Designing a minibinder against a Coprobacillus MPN domain

A glutamate on a beta strand, with phenylalanines just before it and helices nearby, marks this site on the MPN domain-containing protein from Coprobacillus cateniformis. We follow an 86-residue minibinder through substitutions at and around its interface. All structures and outcomes here are computed, and none comes from an experiment.

Target sequence: MNKLDRIKEFLINDIHLSKEAEEVVLLIGLDTQLNMTGFFEVSRGSIEESLCVPRDVFKRLLLANASAFVIAHNHPSENPEPSLEDINNARALREASEIMGIKMVDYLIAAGDNIISFKKENIF

Starting binder: RRLDLTYADLVRRDAEGGELEALARRWPGLAARLDIAAEQLAGTDDTVRFAFFDGDDALRVTVDVAAQVVDASDSARRLSLPFERR

That glutamate is the target's Glu41. The binder's first strand pairs with target residues 37 to 41, while its third helix lies against the target's Phe40, Lys59 and Leu63. Each variant is built on and compared with the parent sequence, the best design up to that point.

Variant 1. Which way does predicted affinity move with glutamine 40 to arginine in the third helix, plus arginine 49 to lysine and phenylalanine 50 to tyrosine in the first strand? Result: downward, in the prediction. In the parent, Gln40 hydrogen bonds to the target's Glu41, Val42 and Arg60, Arg49 forms salt bridges with its Glu20 and Glu41, and Phe50 rests on its Phe40. The variant cannot be placed reliably, so the cause stays open.

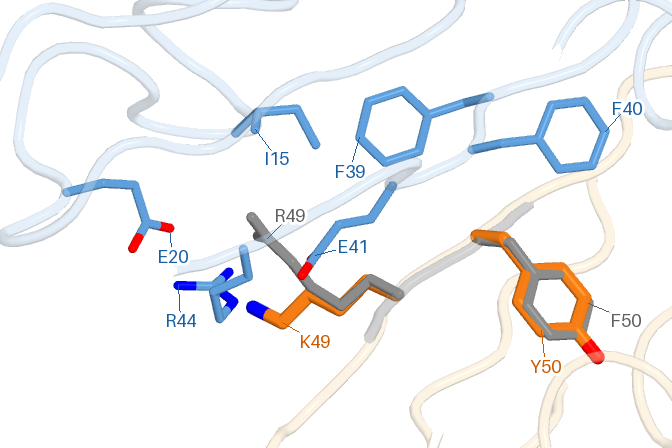
Arginine 49 to lysine and phenylalanine 50 to tyrosine near target Glu20, Phe40 and Glu41, with old side chains gray, new ones orange and target residues blue. Dashes in these pictures mark polar contacts in a single prediction; the text follows the consensus of the predictions, so the two can differ.

Variant 2. Which is predicted to bind more tightly, the parent or a variant with leucine 5 to phenylalanine in a loop and valine 48 to threonine in the first strand? Result: the variant, by a wide predicted margin. Val48 only grazes the target's Glu41, whereas the similarly shaped Thr48 has a hydroxyl and hydrogen bonds to that residue's backbone. Position 5 has no lasting target contact either way. Threonine is the likelier cause, though it is not tested alone, and both substitutions enter the parent sequence.

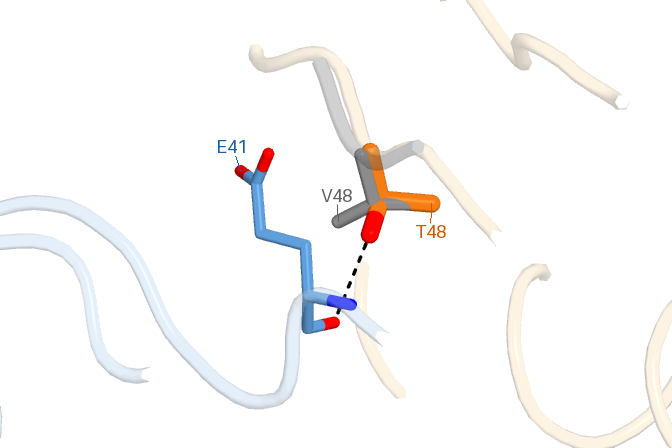
Valine 48 to threonine beside target Glu41.

Variant 3. Is the binder expected to be tighter or looser with aspartate 56 to proline, in a loop? Result: much looser, as modelled. Asp56 makes no sustained target contact, and the variant has no dependable placement, so contacts do not explain this. Proline may strain the loop that follows the pairing strand.

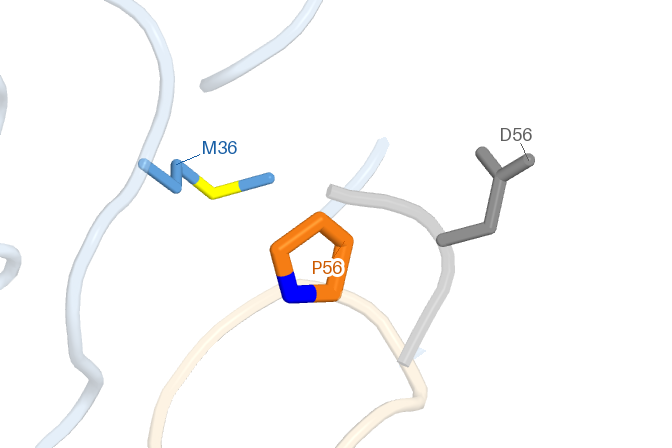
Aspartate 56 to proline, overlaid on the parent's pose near target Met36.

Variant 4. Is glycine 29 to valine, in the third helix, expected to make a better or worse binder? Result: a worse one, by prediction. Glycine just brushes the target's Leu63, and valine presses against it. More contact need not help: a branched side chain may crowd this spot or suit the helix poorly.

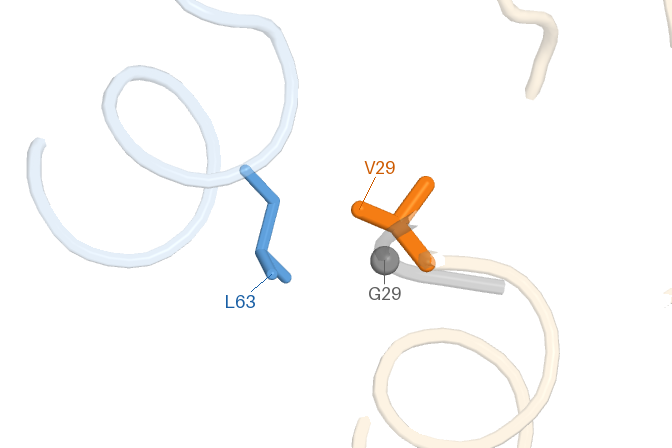
Glycine 29 to valine beside target Leu63.

Variant 5. Is modelled binding more or less avid with alanine 51 to arginine, phenylalanine 52 to glutamate and phenylalanine 53 to isoleucine, all in the first strand? Result: far less avid, the model predicts. In the parent, Ala51 lies on the target's Phe39, Phe52 on its Phe40 and Ala64, and Phe53 across its Phe10 and residues 36 to 39. No convincing complex emerges, plausibly because charges now face a largely nonpolar surface.

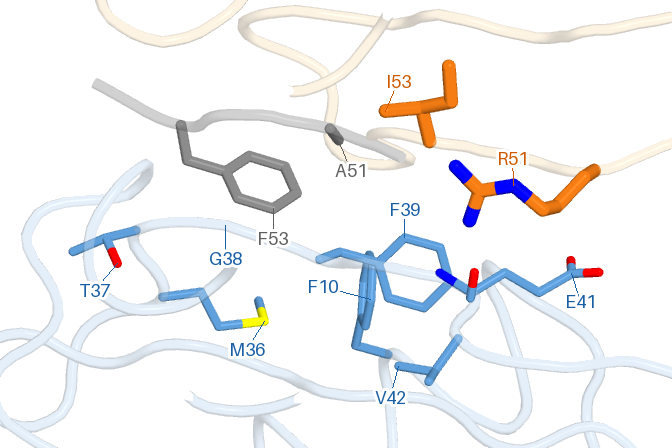
Phenylalanine 53 to isoleucine and alanine 51 to arginine, overlaid on the parent's pose near target Phe10 and Phe39.

Variant 6. Should we expect better or worse binding from threonine 47 to glutamate, threonine 48 to leucine and phenylalanine 53 to alanine, along the same strand? Result: predicted binding drops sharply. Thr47 hardly meets the target, but leucine lacks the hydroxyl of Thr48, and alanine cannot cover the surface under Phe53. Either loss could matter, and the new pose is too uncertain to say.

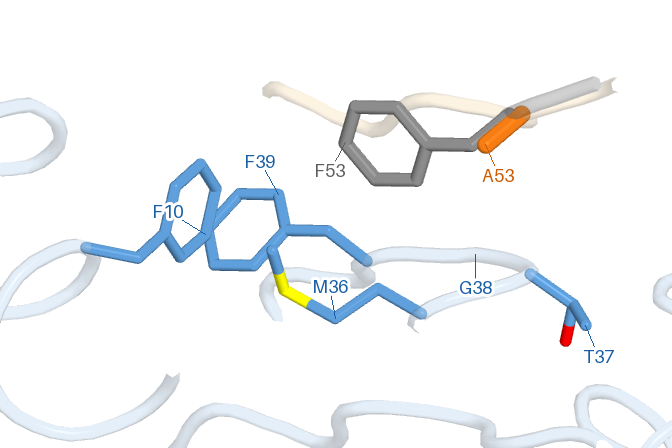
Phenylalanine 53 to alanine, overlaid on the parent's pose near target Phe10 and Met36 to Phe39.

Variant 7. Where does computed affinity go with arginine 33 to valine in the third helix, plus arginine 49 to tryptophan and phenylalanine 52 to leucine in the first strand? Result: upward, in the prediction. Arg33 sits near the target's like-charged Arg60; Val33 removes that possible repulsion and nestles against the target's Phe40 and Leu63. Trp49 trades salt bridges for contact with the target's Ile15 and Phe39, while Leu52 still meets its Phe40 and Ala64. All three carry forward, their separate effects unresolved.

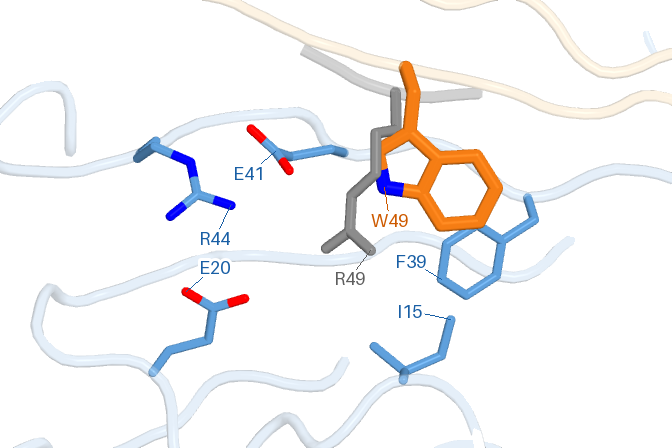
Arginine 49 to tryptophan among target Ile15, Glu20, Phe39 and Glu41.

Variant 8. Which is predicted to hold the target more tightly, the parent or a variant with glutamate 39 to aspartate in the third helix, plus tryptophan 49 to valine and leucine 52 to proline in the first strand? Result: the parent, by a large computed margin. The variant finds no trustworthy pose. Shortening Glu39 may break its salt bridge to the target's Lys59, valine covers less than tryptophan, and proline tends to disrupt strands.

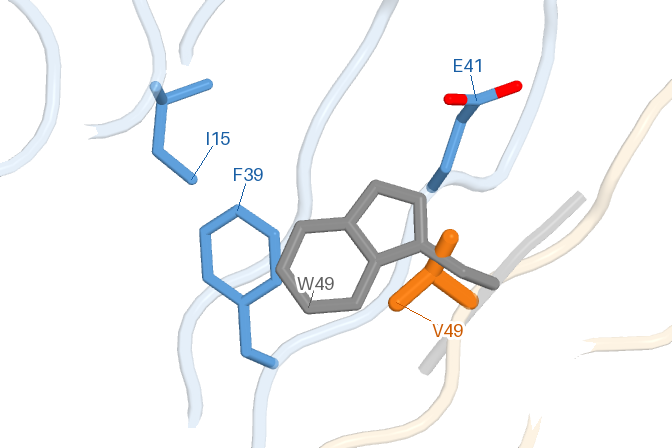
Tryptophan 49 to valine, overlaid on the parent's pose near target Ile15, Phe39 and Glu41.

Variant 9. Is modelled binding tighter or looser with glycine 29 to tyrosine in the third helix, plus phenylalanine 50 to methionine and phenylalanine 53 to lysine in the first strand? Result: predicted to be much looser. Met50 still meets the target's Phe40, but Lys53 loses its Gly38 and Phe39. Tyr29 leans on the target's Leu63 while Val33 loses both that residue and Phe40, again suggesting crowding at position 29.

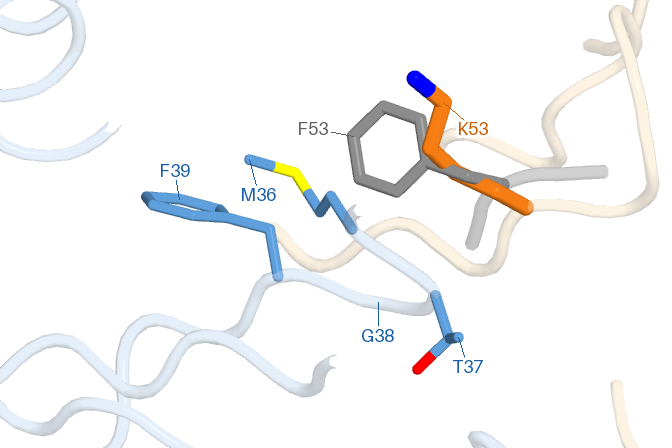
Phenylalanine 53 to lysine beside target Met36 to Phe39.

Variant 10. Is tryptophan 49 to arginine, in the first strand, predicted to give a better or worse binder? Result: a better one, as modelled. Contact with the target's Ile15 and Phe39 gives way to salt bridges with its Glu20 and Glu41, which apparently outweigh the nearby positive charge of its Arg44. The binder's Arg60, in the second strand, also regains a salt bridge to the target's Asp14. Arg49 joins the parent, and the gain in variant 7 now seems to come from position 33, 52 or both.

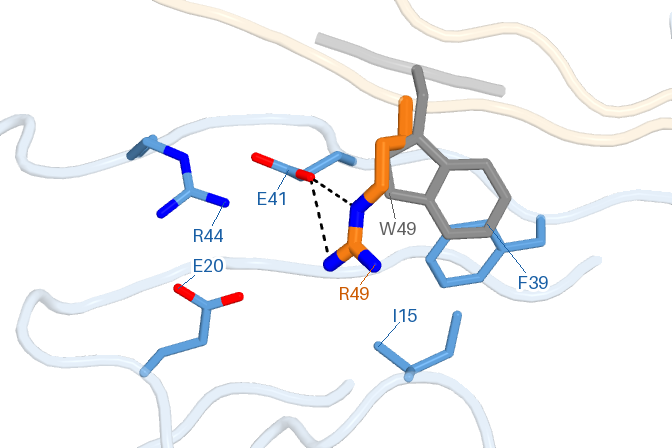
Tryptophan 49 to arginine near target Glu20, Glu41 and Arg44.

Variant 11. Do isoleucine 36 to leucine in the third helix and leucine 52 to phenylalanine in the first strand make computed binding more or less avid? Result: about equally avid, by prediction. Position 36 still lies against the target's Lys59 and Arg60, and position 52 against its Phe40 and Ala64. Both seem to tolerate these hydrophobic exchanges, which hints that Val33 drove the earlier gain. The parent stays.

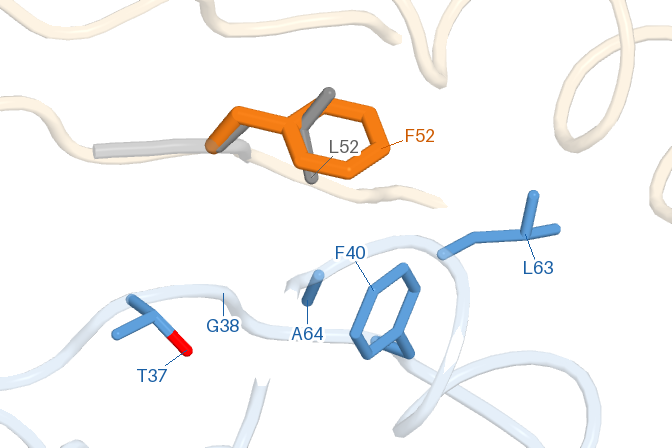
Leucine 52 to phenylalanine near target Phe40, Leu63 and Ala64.

Variant 12. Is a variant with threonine 48 to arginine, in the first strand, expected to bind better or worse? Result: worse, the model predicts. Arginine lies along the target's Glu41 and Ser43 but gives up threonine's hydrogen bond to the Glu41 backbone, and the binder's Gln40 loses its own bond there. A short, well-placed hydroxyl appears to suit this spot better.

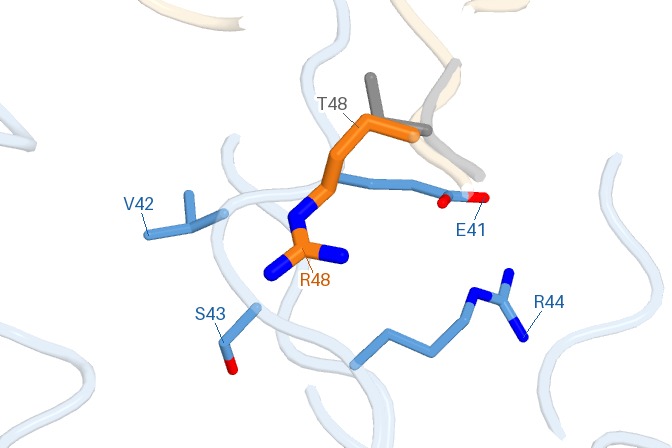
Threonine 48 to arginine beside target Glu41 and Ser43.

Variant 13. Which way does modelled affinity move with arginine 49 to glutamate and alanine 51 to threonine, both in the first strand? Result: steeply downward, in the prediction. Backbone pairing survives, but Glu49 replaces the salt bridges with a like charge beside the target's Glu41. Thr51 loses alanine's snug fit on the target's Phe39, and the binder shifts. Charge reversal is a likely contributor.

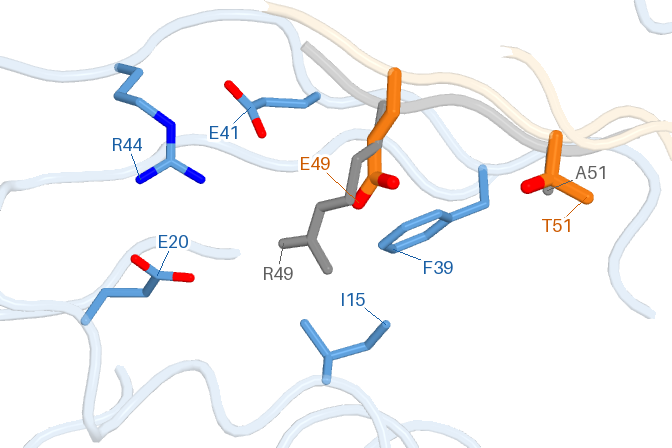
Arginine 49 to glutamate and alanine 51 to threonine near target Glu20, Phe39 and Glu41.

Variant 14. Which is predicted to be the tighter binder, the parent or a variant with glutamine 40 to tyrosine in the third helix? Result: the parent, as computed. Glutamine's amide hydrogen bonds to the target's Arg60 and the backbone of its Glu41 and Val42. Tyrosine instead lies on the target's Val42 and Ser43 and bonds to its Arg44 backbone, while Thr48 loses its hydrogen bond. The ring seems a poor replacement for that polar network.

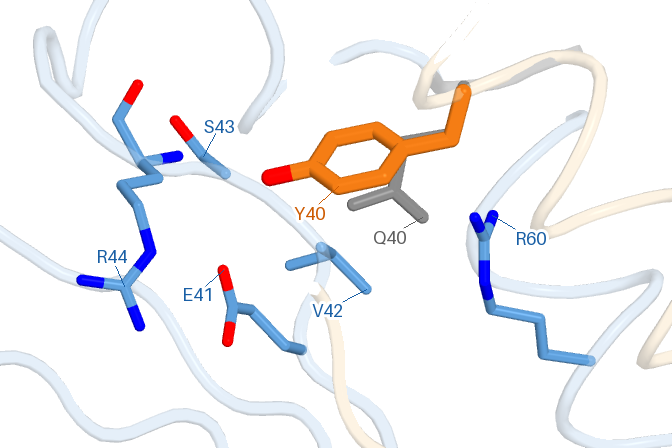
Glutamine 40 to tyrosine near target Glu41 to Arg44 and Arg60.

Variant 15. With phenylalanine 53 to threonine, in the first strand, is the binder expected to be tighter or looser than the parent? Result: looser, by prediction. Threonine keeps the strand pairing and adds hydrogen bonds to the backbone of the target's Met36 and Thr37, but no longer reaches its Phe10, Gly38 or Phe39. Broad aromatic coverage appears to be worth more here.

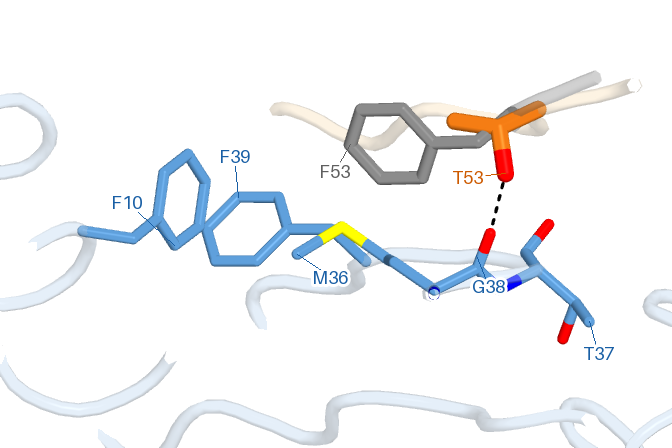
Phenylalanine 53 to threonine near target Phe10 and Met36 to Phe39.

Variant 16. Are arginine 49 to aspartate and phenylalanine 53 to glycine in the first strand, with arginine 60 to aspartate in the second, predicted to make a better or worse binder? Result: a far worse one, as modelled. No reliable pose remains. Acids replace the arginines that pair with the target's Glu20, Glu41 and Asp14, and the ring at 53 is gone, so any of the three could contribute.

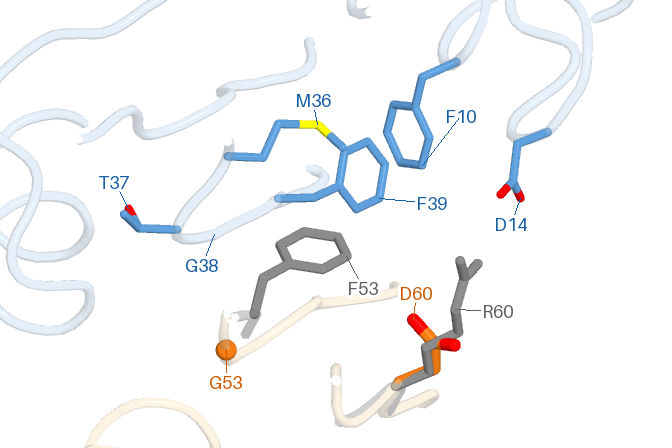
Phenylalanine 53 to glycine and arginine 60 to aspartate, overlaid on the parent's pose near target Phe10, Asp14 and Phe39.

Variant 17. Is computed binding more or less avid with threonine 48 to serine, arginine 49 to asparagine and phenylalanine 50 to glutamine, in the first strand? Result: much less avid, in the prediction. The binder moves, and the contacts these positions make with the target's Glu20, Phe40 and Glu41 disappear. Ser48 has no steady partner, Asn49 skims the target's Met36, and Gln50 settles against it. Together these polar residues seem unable to hold the strand in register.

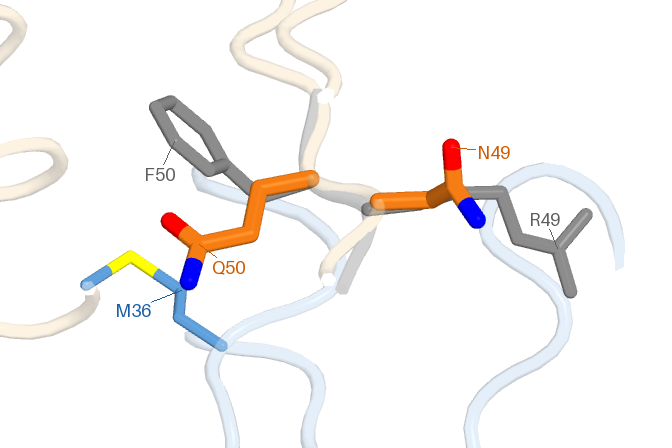
Arginine 49 to asparagine and phenylalanine 50 to glutamine near target Met36, with the parent overlaid on the new pose.

Variant 18. Is a variant with phenylalanine 50 to aspartate, in the first strand, expected to bind better or worse? Result: predicted binding falls heavily. Phe50 rests on the target's Phe40, and with aspartate the binder cannot be placed with any certainty. A small charged group is probably a poor match for that ring, and may also destabilize the strand.

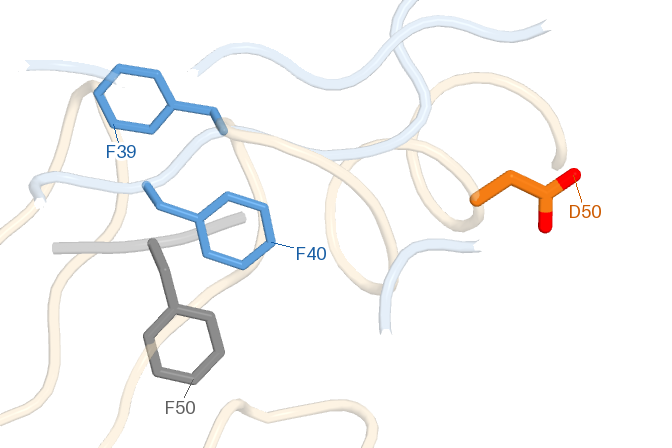
Phenylalanine 50 to aspartate, overlaid on the parent's pose near target Phe39 and Phe40.

Variant 19. Where does computed affinity go with arginine 49 to histidine and phenylalanine 53 to leucine, in the first strand? Result: far downward, the model predicts. Both keep their backbone pairing, but His49 forms no salt bridges, and Leu53 falls short of the target's Phe10 and Phe39. Pairing alone seems insufficient, though the loss cannot be divided between the two.

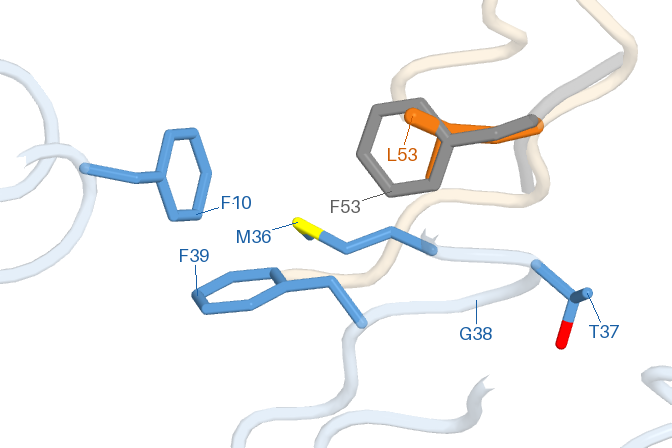
Phenylalanine 53 to leucine near target Phe10 and Met36 to Phe39.

The best design overall is variant 10, predicted to bind far better than the start through a confidently modelled interface. It carries leucine 5 to phenylalanine, arginine 33 to valine, valine 48 to threonine and phenylalanine 52 to leucine.

Final binder: RRLDFTYADLVRRDAEGGELEALARRWPGLAAVLDIAAEQLAGTDDTTRFALFDGDDALRVTVDVAAQVVDASDSARRLSLPFERR

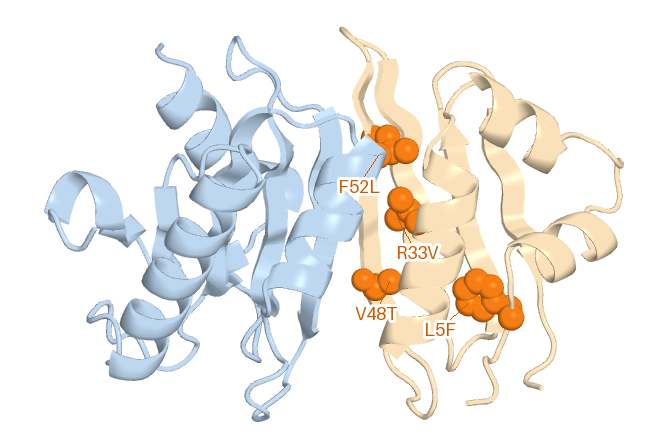
The final complex, with the target pale blue, the binder pale orange and side chains that differ from the start as orange spheres.

What does this target want? The predictions favor a binder strand paired with target residues 37 to 41. Along it, they favor threonine at 48 for the target's Glu41 backbone, arginine at 49 for its Glu20 and Glu41, and phenylalanines at 50 and 53 for its aromatic surface. Leucine or phenylalanine appears to serve at 52. Alanine at 51 fits against the target's Phe39, and the binder's Arg60 pairs with its Asp14, though neither is tested alone. In the helix, the predictions favor glycine at 29, glutamine at 40 and probably a compact hydrophobic residue at 33. They argue against acids at 49 or 50, smaller side chains at 53, bulk at 29 or 48, tyrosine at 40 and proline at 56.